The starting design is a 94-residue minibinder that lays its second and third helices, and the loop between them, across the strands and neighboring loops of its target, a DUF6894 domain-containing protein from Methylobacteriaceae.

Target sequence: MAKYRFHCTNGLECVFDARGTEVRATARLVDRARKVASDVRQSLANRTDWAEWRVSVHDLSGRRVLVQPFVQPFEKASGRARAA

Starting design: MDNKVIKLFIKYIEKLKKRAKKAGDKRLQNKLEQLYGFLEELEEEGEELTPSDFEFFLDFIRKVLKGRTKSLFRFAGNSEEFRKEIEKIFKKYQ

This is the structural model for those sequences.
Amino acid sequence: MAKYRFHCTNGLECVFDARGTEVRATARLVDRARKVASDVRQSLANRTDWAEWRVSVHDLSGRRVLVQPFVQPFEKASGRARAA
Amino acid sequence: MDNKVIKLFIKYIEKLKKRAKKAGDKRLQNKLEQLYGFLEELEEEGEELTPSDFEFFLDFIRKVLKGRTKSLFRFAGNSEEFRKEIEKIFKKYQ
């Protein structure tokens, strides 16, 4: 189990994560990043540029281990509303 | 990165916030407030600023300041001192 920070940005705005979150295994980072993105979308409602937003996942040893887009290409194409 | 560096960044962000307020640049004020809040929370929690967090933070600062450095320097009087400190930090972490 290791701690990671999940910063979010569209290149012009940032939501910084000072505390971070413990994640049991690196395989779960994508799912956790998707949850973080969902939480940010709910907090910053009324944005139209979610396709520009990404989660930058950093470990505490000083590495950026994942960059996860807020919106996947297939999610944009599906037209199905996702759960809040 | 230790608390000494975090405190240094807090001091320089405070100077930038004052300069942005004098310039009437509300968008820059908001961005600097986000940076300030992040650094203050790290200090309060006793957390460290890791190298990857620092690079992410510097990249954001570069983008925030890129089109505005002239206005900040014109109002600040100590813009050369600030620029030298930022350059020193970039050298240390490049």

In the middle of the interface, binder F38, F56 and F60 cover a patch around target H7, C14 and F16. Beside them, binder S52 and D53 hydrogen-bond to target H58, while binder E45, E47 and D53 form salt bridges along a basic edge made of target K3, R5 and R19.

Every structure and binding effect described here is predicted by computation, not measured. Each candidate is made from the best design so far, the incumbent, and compared with it. Residues belong to the binder unless marked as the target's.

## Candidate 1: Helix 2 and the loop

Q34M+F38M+E48D is a poorer predicted binder than the starting design. In the incumbent, Q34 grazes target C14 and F16, F38 rests against target H7, F16 and A18, and the E48 backbone hydrogen-bonds to target R5. The candidate cannot be placed reliably, so its contacts are unknown. Methionine may fit less well than the flat F38 ring, though no mutation is isolated.

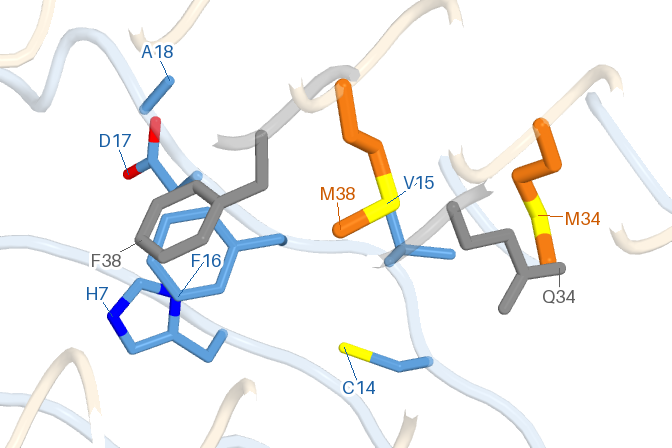
F38M and Q34M near target H7, C14, F16 and A18, with old side chains in gray, new ones in orange and target residues in blue. These views use one predicted model apiece and draw its polar contacts as dashes; some don't hold up in repeat predictions, and the text doesn't count them.

## Candidate 2: Two central rings

F38R+F56W also underperforms in silico. F56 normally nestles among target H7, T9, C14, F16, S56 and H58. No trustworthy pose emerges, but tryptophan could crowd that site, and arginine at 38 would bring a charge into largely nonpolar packing.

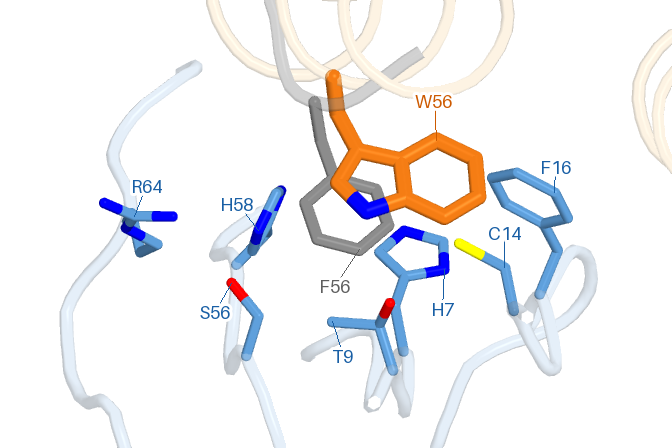
F56W laid onto the earlier design's pose, among target H7, T9, F16 and H58.

## Candidate 3: Two leucines and a charge

With L35S+L42F+E48R, predicted binding is about unchanged, and the starting design stays. L35 originally meets target F16, and L42 meets target A18. The new arrangement is uncertain. Position 48 bonds to target R5 through its backbone, which may be why a charge reversal there passes without a net penalty.

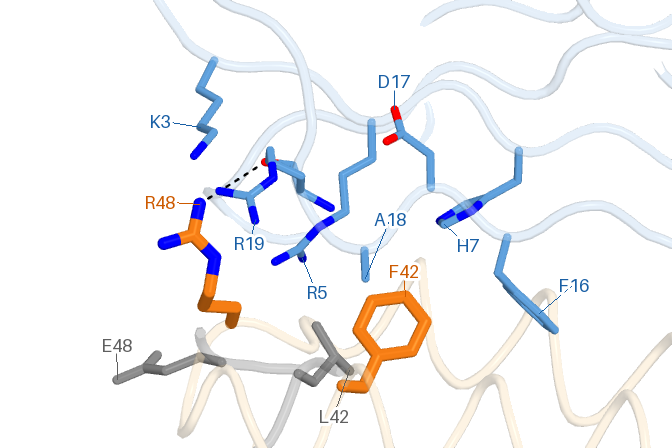
L42F and E48R beside target K3, R5, A18 and R19.

## Candidate 4: Amides on helix 3

S52N+F56Q is predicted to bind worse. The small S52 hydroxyl sits by target H58, where the serine makes hydrogen bonds, and F56 supplies a broad aromatic face. Asparagine may disturb the first arrangement and glutamine may leave the second site underfilled, but there is no dependable pose to check either idea.

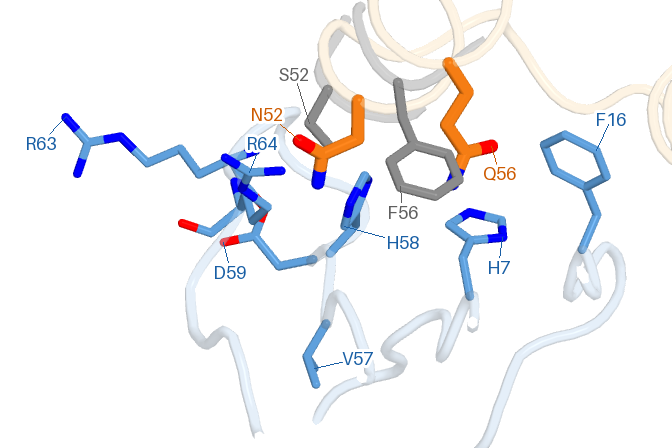
F56Q and S52N laid onto the earlier design's pose, near target H7, F16, H58 and R63.

## Candidate 5: Removing three charges

K31A+E45Y+E48M outperforms the starting design in silico and becomes the incumbent. Y45 lies against target R19, replacing a salt bridge with the kind of surface contact an aromatic ring can offer arginine. M48 keeps the backbone hydrogen bond to target R5, while A31 gives up the lysine's bond to the backbone of target L12. Elsewhere, Q34 settles against target F16, and F60 reaches target L12. The added packing may outweigh the lost polar bonds, but the credit belongs to the set.

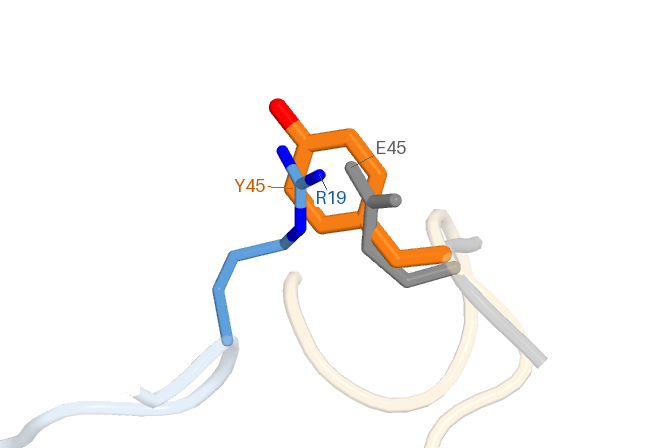
E45Y next to target R19.

## Candidate 6: Longer polar side chains

Adding N30R+D53E gives a better predicted binder, and both mutations carry forward. Position 30 makes no lasting contact before or after. E53 preserves the salt bridge to target R5 and the hydrogen bond to target H7, and now also leans on target H7 and H58, plausibly thanks to its extra methylene. Nearby contacts shift too: Y45 gains target A18, S52 trades packing against target G62 for target R64, and F56 loses target C14.

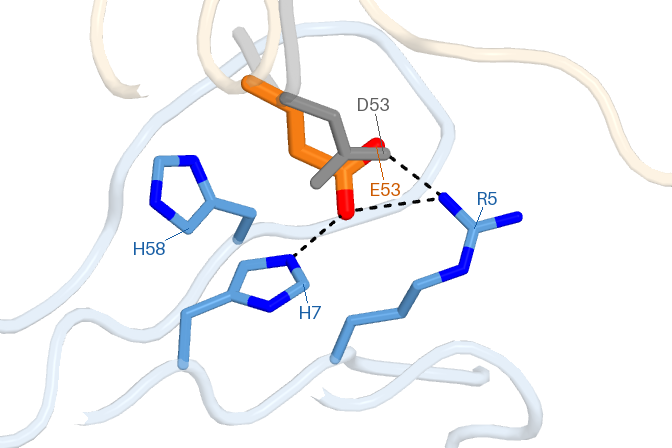
D53E with target R5, H7 and H58.

## Candidate 7: Hydrophobic replacements

Q34L+F38W+F54V is a far poorer predicted binder. In the incumbent, Q34 touches target C14, F38 spans target H7, F16, D17 and A18, and F54 has no persistent partner on the target. The candidate's placement is unresolved. Tryptophan may fit awkwardly, or shrinking F54 may unsettle the binder's own fold.

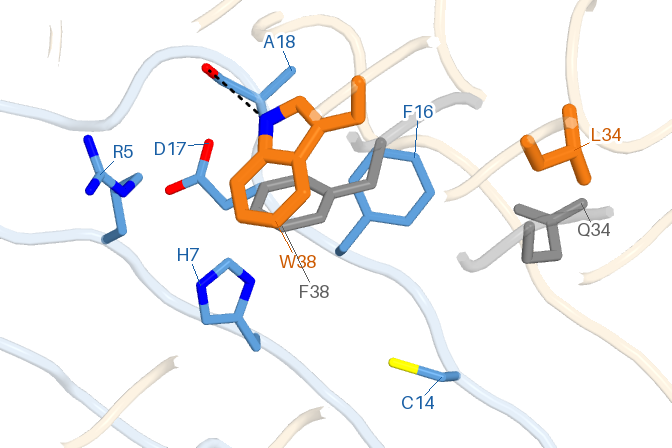
F38W and Q34L near target H7, C14, F16 and A18.

## Candidate 8: Methionines and an amide

L42M+E53Q+F56M underperforms badly in silico. Glutamine cannot reproduce the E53 salt bridge to target R5, and flexible methionines replace both L42, beside target A18, and the central F56 ring. Losing charge pairing and shape together is a reasonable explanation, although the new contacts cannot be established.

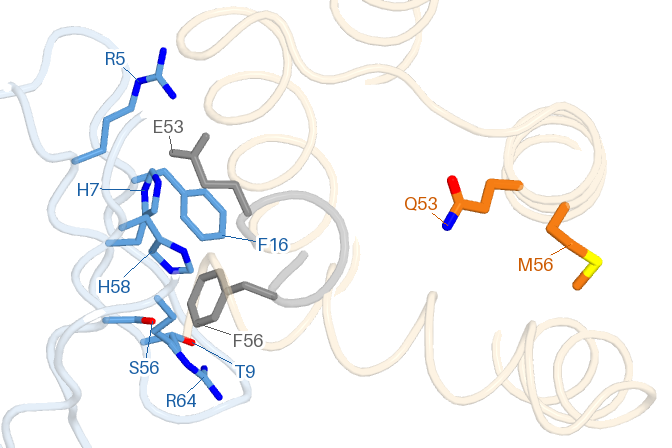
F56M and E53Q laid onto the earlier design's pose, by target R5, H7, F16 and H58.

## Candidate 9: A pair of hydroxyls

F38Y+F56Y is predicted to bind much worse. Each mutation adds only a hydroxyl to a ring that sits against target H7 and F16, yet the complex no longer has a well-defined pose. A buried hydroxyl needs room and a hydrogen-bond partner, and at least one of these sites may lack them.

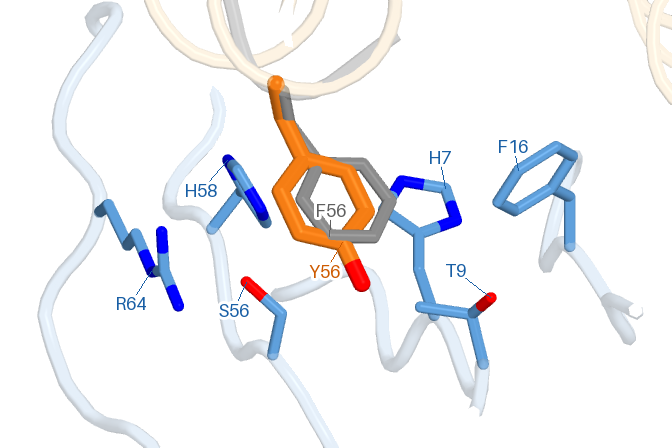
F56Y among target H7, T9, F16, S56 and H58.

## Candidate 10: A ring at 42

With L42F+R68H, the design becomes a much poorer predicted binder. L42 contacts target A18, R68 has no regular contact, and the new geometry is uncertain. L42F also appears in the neutral candidate 3, so bulk alone is an incomplete explanation. The changed background or the loss of R68 may matter.

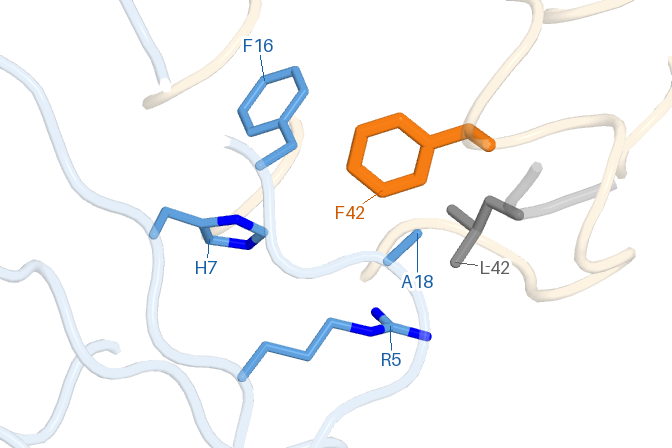
L42F near target R5, H7, F16 and A18.

## Candidate 11: Valine at 42

L42V+R68E likewise underperforms by a wide margin in silico. Valine is shorter than leucine and less at home in a helix, so it might weaken the contact with target A18, but no reliable pose shows this. As in candidate 10, the effects of positions 42 and 68 cannot be separated.

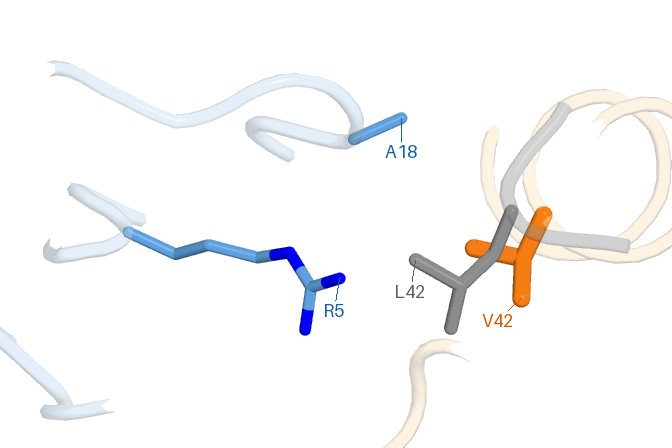
L42V beside target R5 and A18.

## Candidate 12: Two basic residues and a glycine

A31R+L35G+G67K is predicted to bind better and takes over as incumbent. R31 rests on target L12, which alanine only brushed. G35 surrenders most of the leucine's contact with target F16, and position 67 remains without a stable partner. Meanwhile, Q34 gains a hydrogen bond to the backbone of target C14, and K63 replaces F60 against target G11. Removing the leucine may let helix 2 settle differently along this target loop, though glycine's contribution is not isolated.

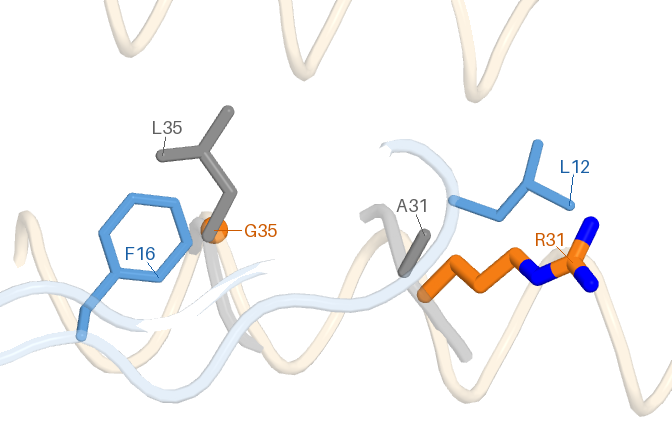
A31R and L35G with target L12 and F16.

## Candidate 13: Aromatics and a valine

R31Y+G35V+S52W is a far poorer predicted binder. Y31 meets target E13 and C14, hydrogen-bonding to the latter's backbone, while V35 only skims target F16. W52 lies against target H7, T9, C14 and H58, but the serine's hydrogen bonds to target H58 and G62 disappear. E47 also loses target K3, T50 loses target L60, and R27 approaches the like-charged target R47. The new packing apparently fails to repay the disruption.

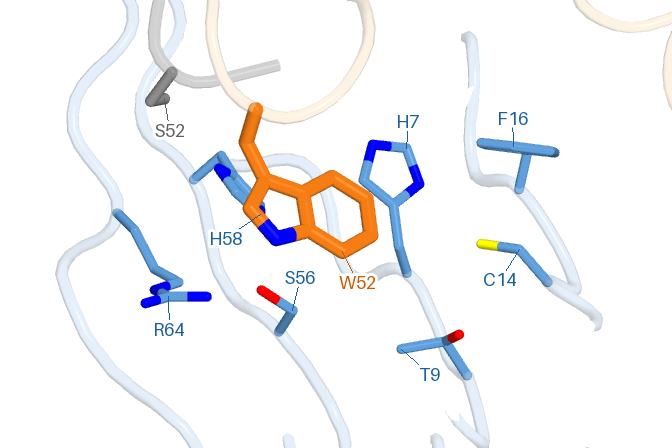
S52W among target H7, T9, C14 and H58.

## Candidate 14: Tyrosine and glutamine

For F38Y+K63Q, predicted binding is much worse. Y38 retains only a glancing contact with target F16, and Q63 lets go of target G11. Farther away, S52 loses a hydrogen bond to the backbone of target G62. Together with candidate 9, this suggests that tyrosine suits position 38 poorly.

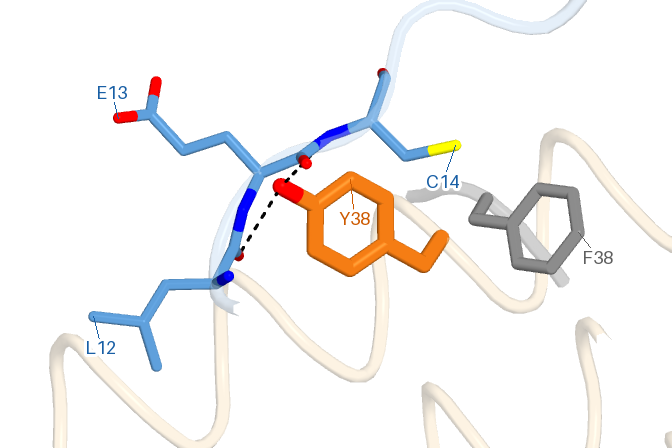
F38Y with the old binder laid onto the new pose, showing target L12, E13 and C14.

## Candidate 15: Replacing two methionines

M1S+M48V outperforms the incumbent in silico and replaces it. Position 1 has no consistent contact in either design, and V48 makes the same backbone hydrogen bond to target R5 as M48. The contacts do not explain this gain.

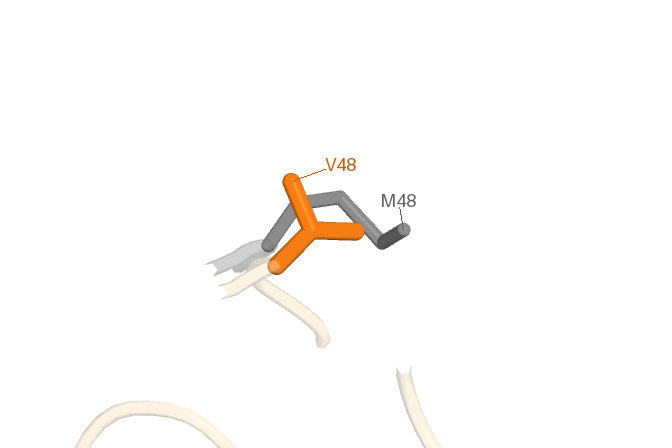
M48V, with no target residue close enough to be drawn.

## Candidate 16: Larger aromatics

F38W+F60Y is predicted to bind worse. W38 still covers target H7, F16 and A18 and adds a hydrogen bond to the backbone of target D17. Y60 keeps target E13, C14 and F16 and extends to target L12. These added contacts leave the decline unexplained, though burying more polar ring atoms may carry a cost.

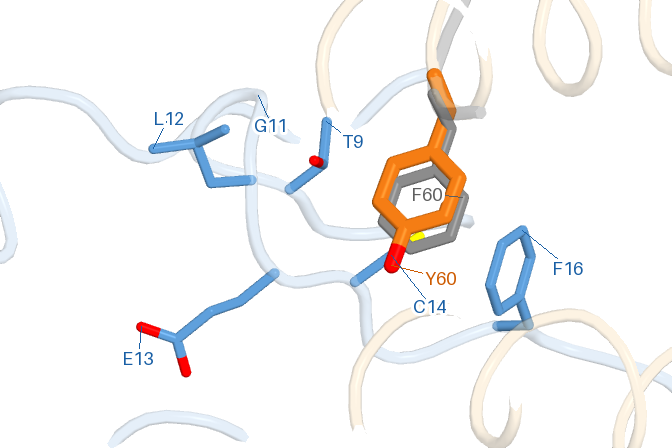
F60Y alongside target L12, E13, C14 and F16.

## Candidate 17: Neighboring turns of helix 2

Q34L+F38W underperforms heavily in silico. Leucine's side chain cannot make the Q34 hydrogen bond to the backbone of target C14, and tryptophan again enlarges the ring beside target F16. With no convincing pose, the missing bond is only a possible reason why this pair fares worse than candidate 16.

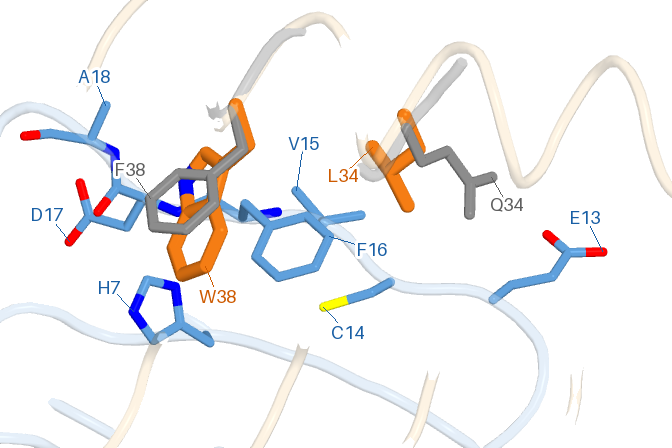
F38W and Q34L laid onto the earlier design's pose, near target H7, C14, F16 and D17.

## Candidate 18: Glycine and nonpolar loop residues

F38G+E47L+T50V yields a much poorer predicted binder. Glycine deletes the ring over target H7 and F16, leucine removes the charge paired with target R5, and valine replaces the threonine beside target L60. The first two look the most disruptive chemically, but where this candidate sits is unclear.

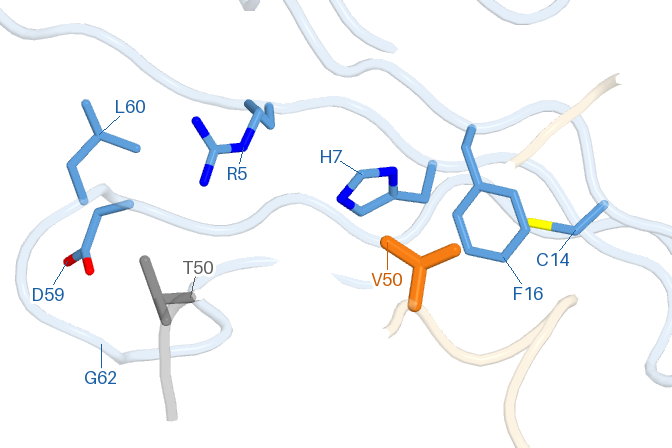
T50V laid onto the earlier design's pose, with target R5, D59, L60 and G62.

## Candidate 19: Leucine at 34 and 47

Q34L+E47L is predicted to bind far worse. It removes the amide that bonds to the backbone of target C14 and the acid that pairs with target R5, and no credible pose results. All the phenylalanines are retained, which suggests that aromatic packing needs polar support around it.

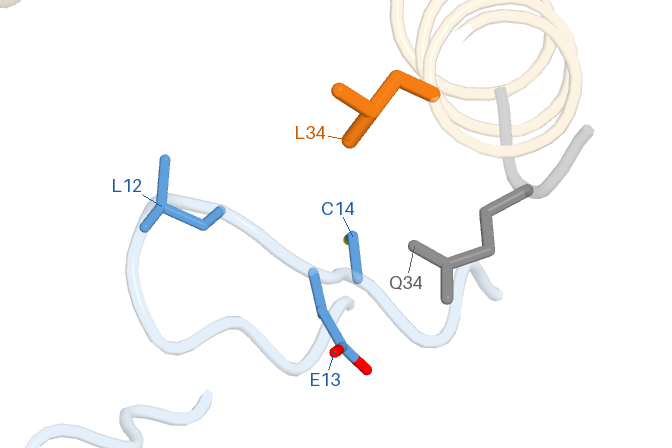
Q34L laid onto the earlier design's pose, beside target L12, E13 and C14.

## The resulting design

The best design overall is candidate 15, a far better predicted binder than the start, with a confidently modelled interface. It accumulates the changes from candidates 5, 6, 12 and 15, which amount to M1S+N30R+K31R+L35G+E45Y+E48V+D53E+G67K.

Final design: SDNKVIKLFIKYIEKLKKRAKKAGDKRLQRRLEQGYGFLEELEEYGEVLTPSEFEFFLDFIRKVLKKRTKSLFRFAGNSEEFRKEIEKIFKKYQ

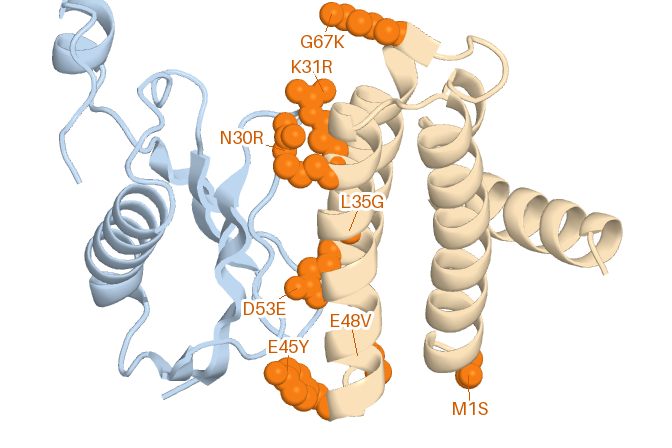
The whole final complex, with the target in pale blue, the binder in pale orange and side chains that differ from the start as orange spheres.

## What this target wants

Every candidate combines mutations, so preferences at single positions are inferences. The predictions favor phenylalanines at binder positions 38, 56 and 60, covering the patch around target H7, C14 and F16. Every candidate that replaces one of them underperforms, with the evidence strongest at 38 and 56.

Around that center, they favor well-placed polar groups: acids at 47 and 53 for target R5, a small serine at 52 for target H58 and G62, and glutamine at 34 for the backbone of target C14. At the rim, the best model has leucine at 42 against target A18, tyrosine at 45 against target R19, and arginine at 31 against target L12. R30 pairs with target E13, although it also lies near target R47. Position 48 bonds through its backbone and accepts varied side chains, and position 35 can be as small as glycine.

The predictions argue against enlarging, hydroxylating or removing the central rings, putting bulk at 52, or exchanging the polar anchors at 34 and 47 for leucine. They favor keeping the aromatic center and its hydrogen bonds and salt bridges intact while adjusting the residues around them.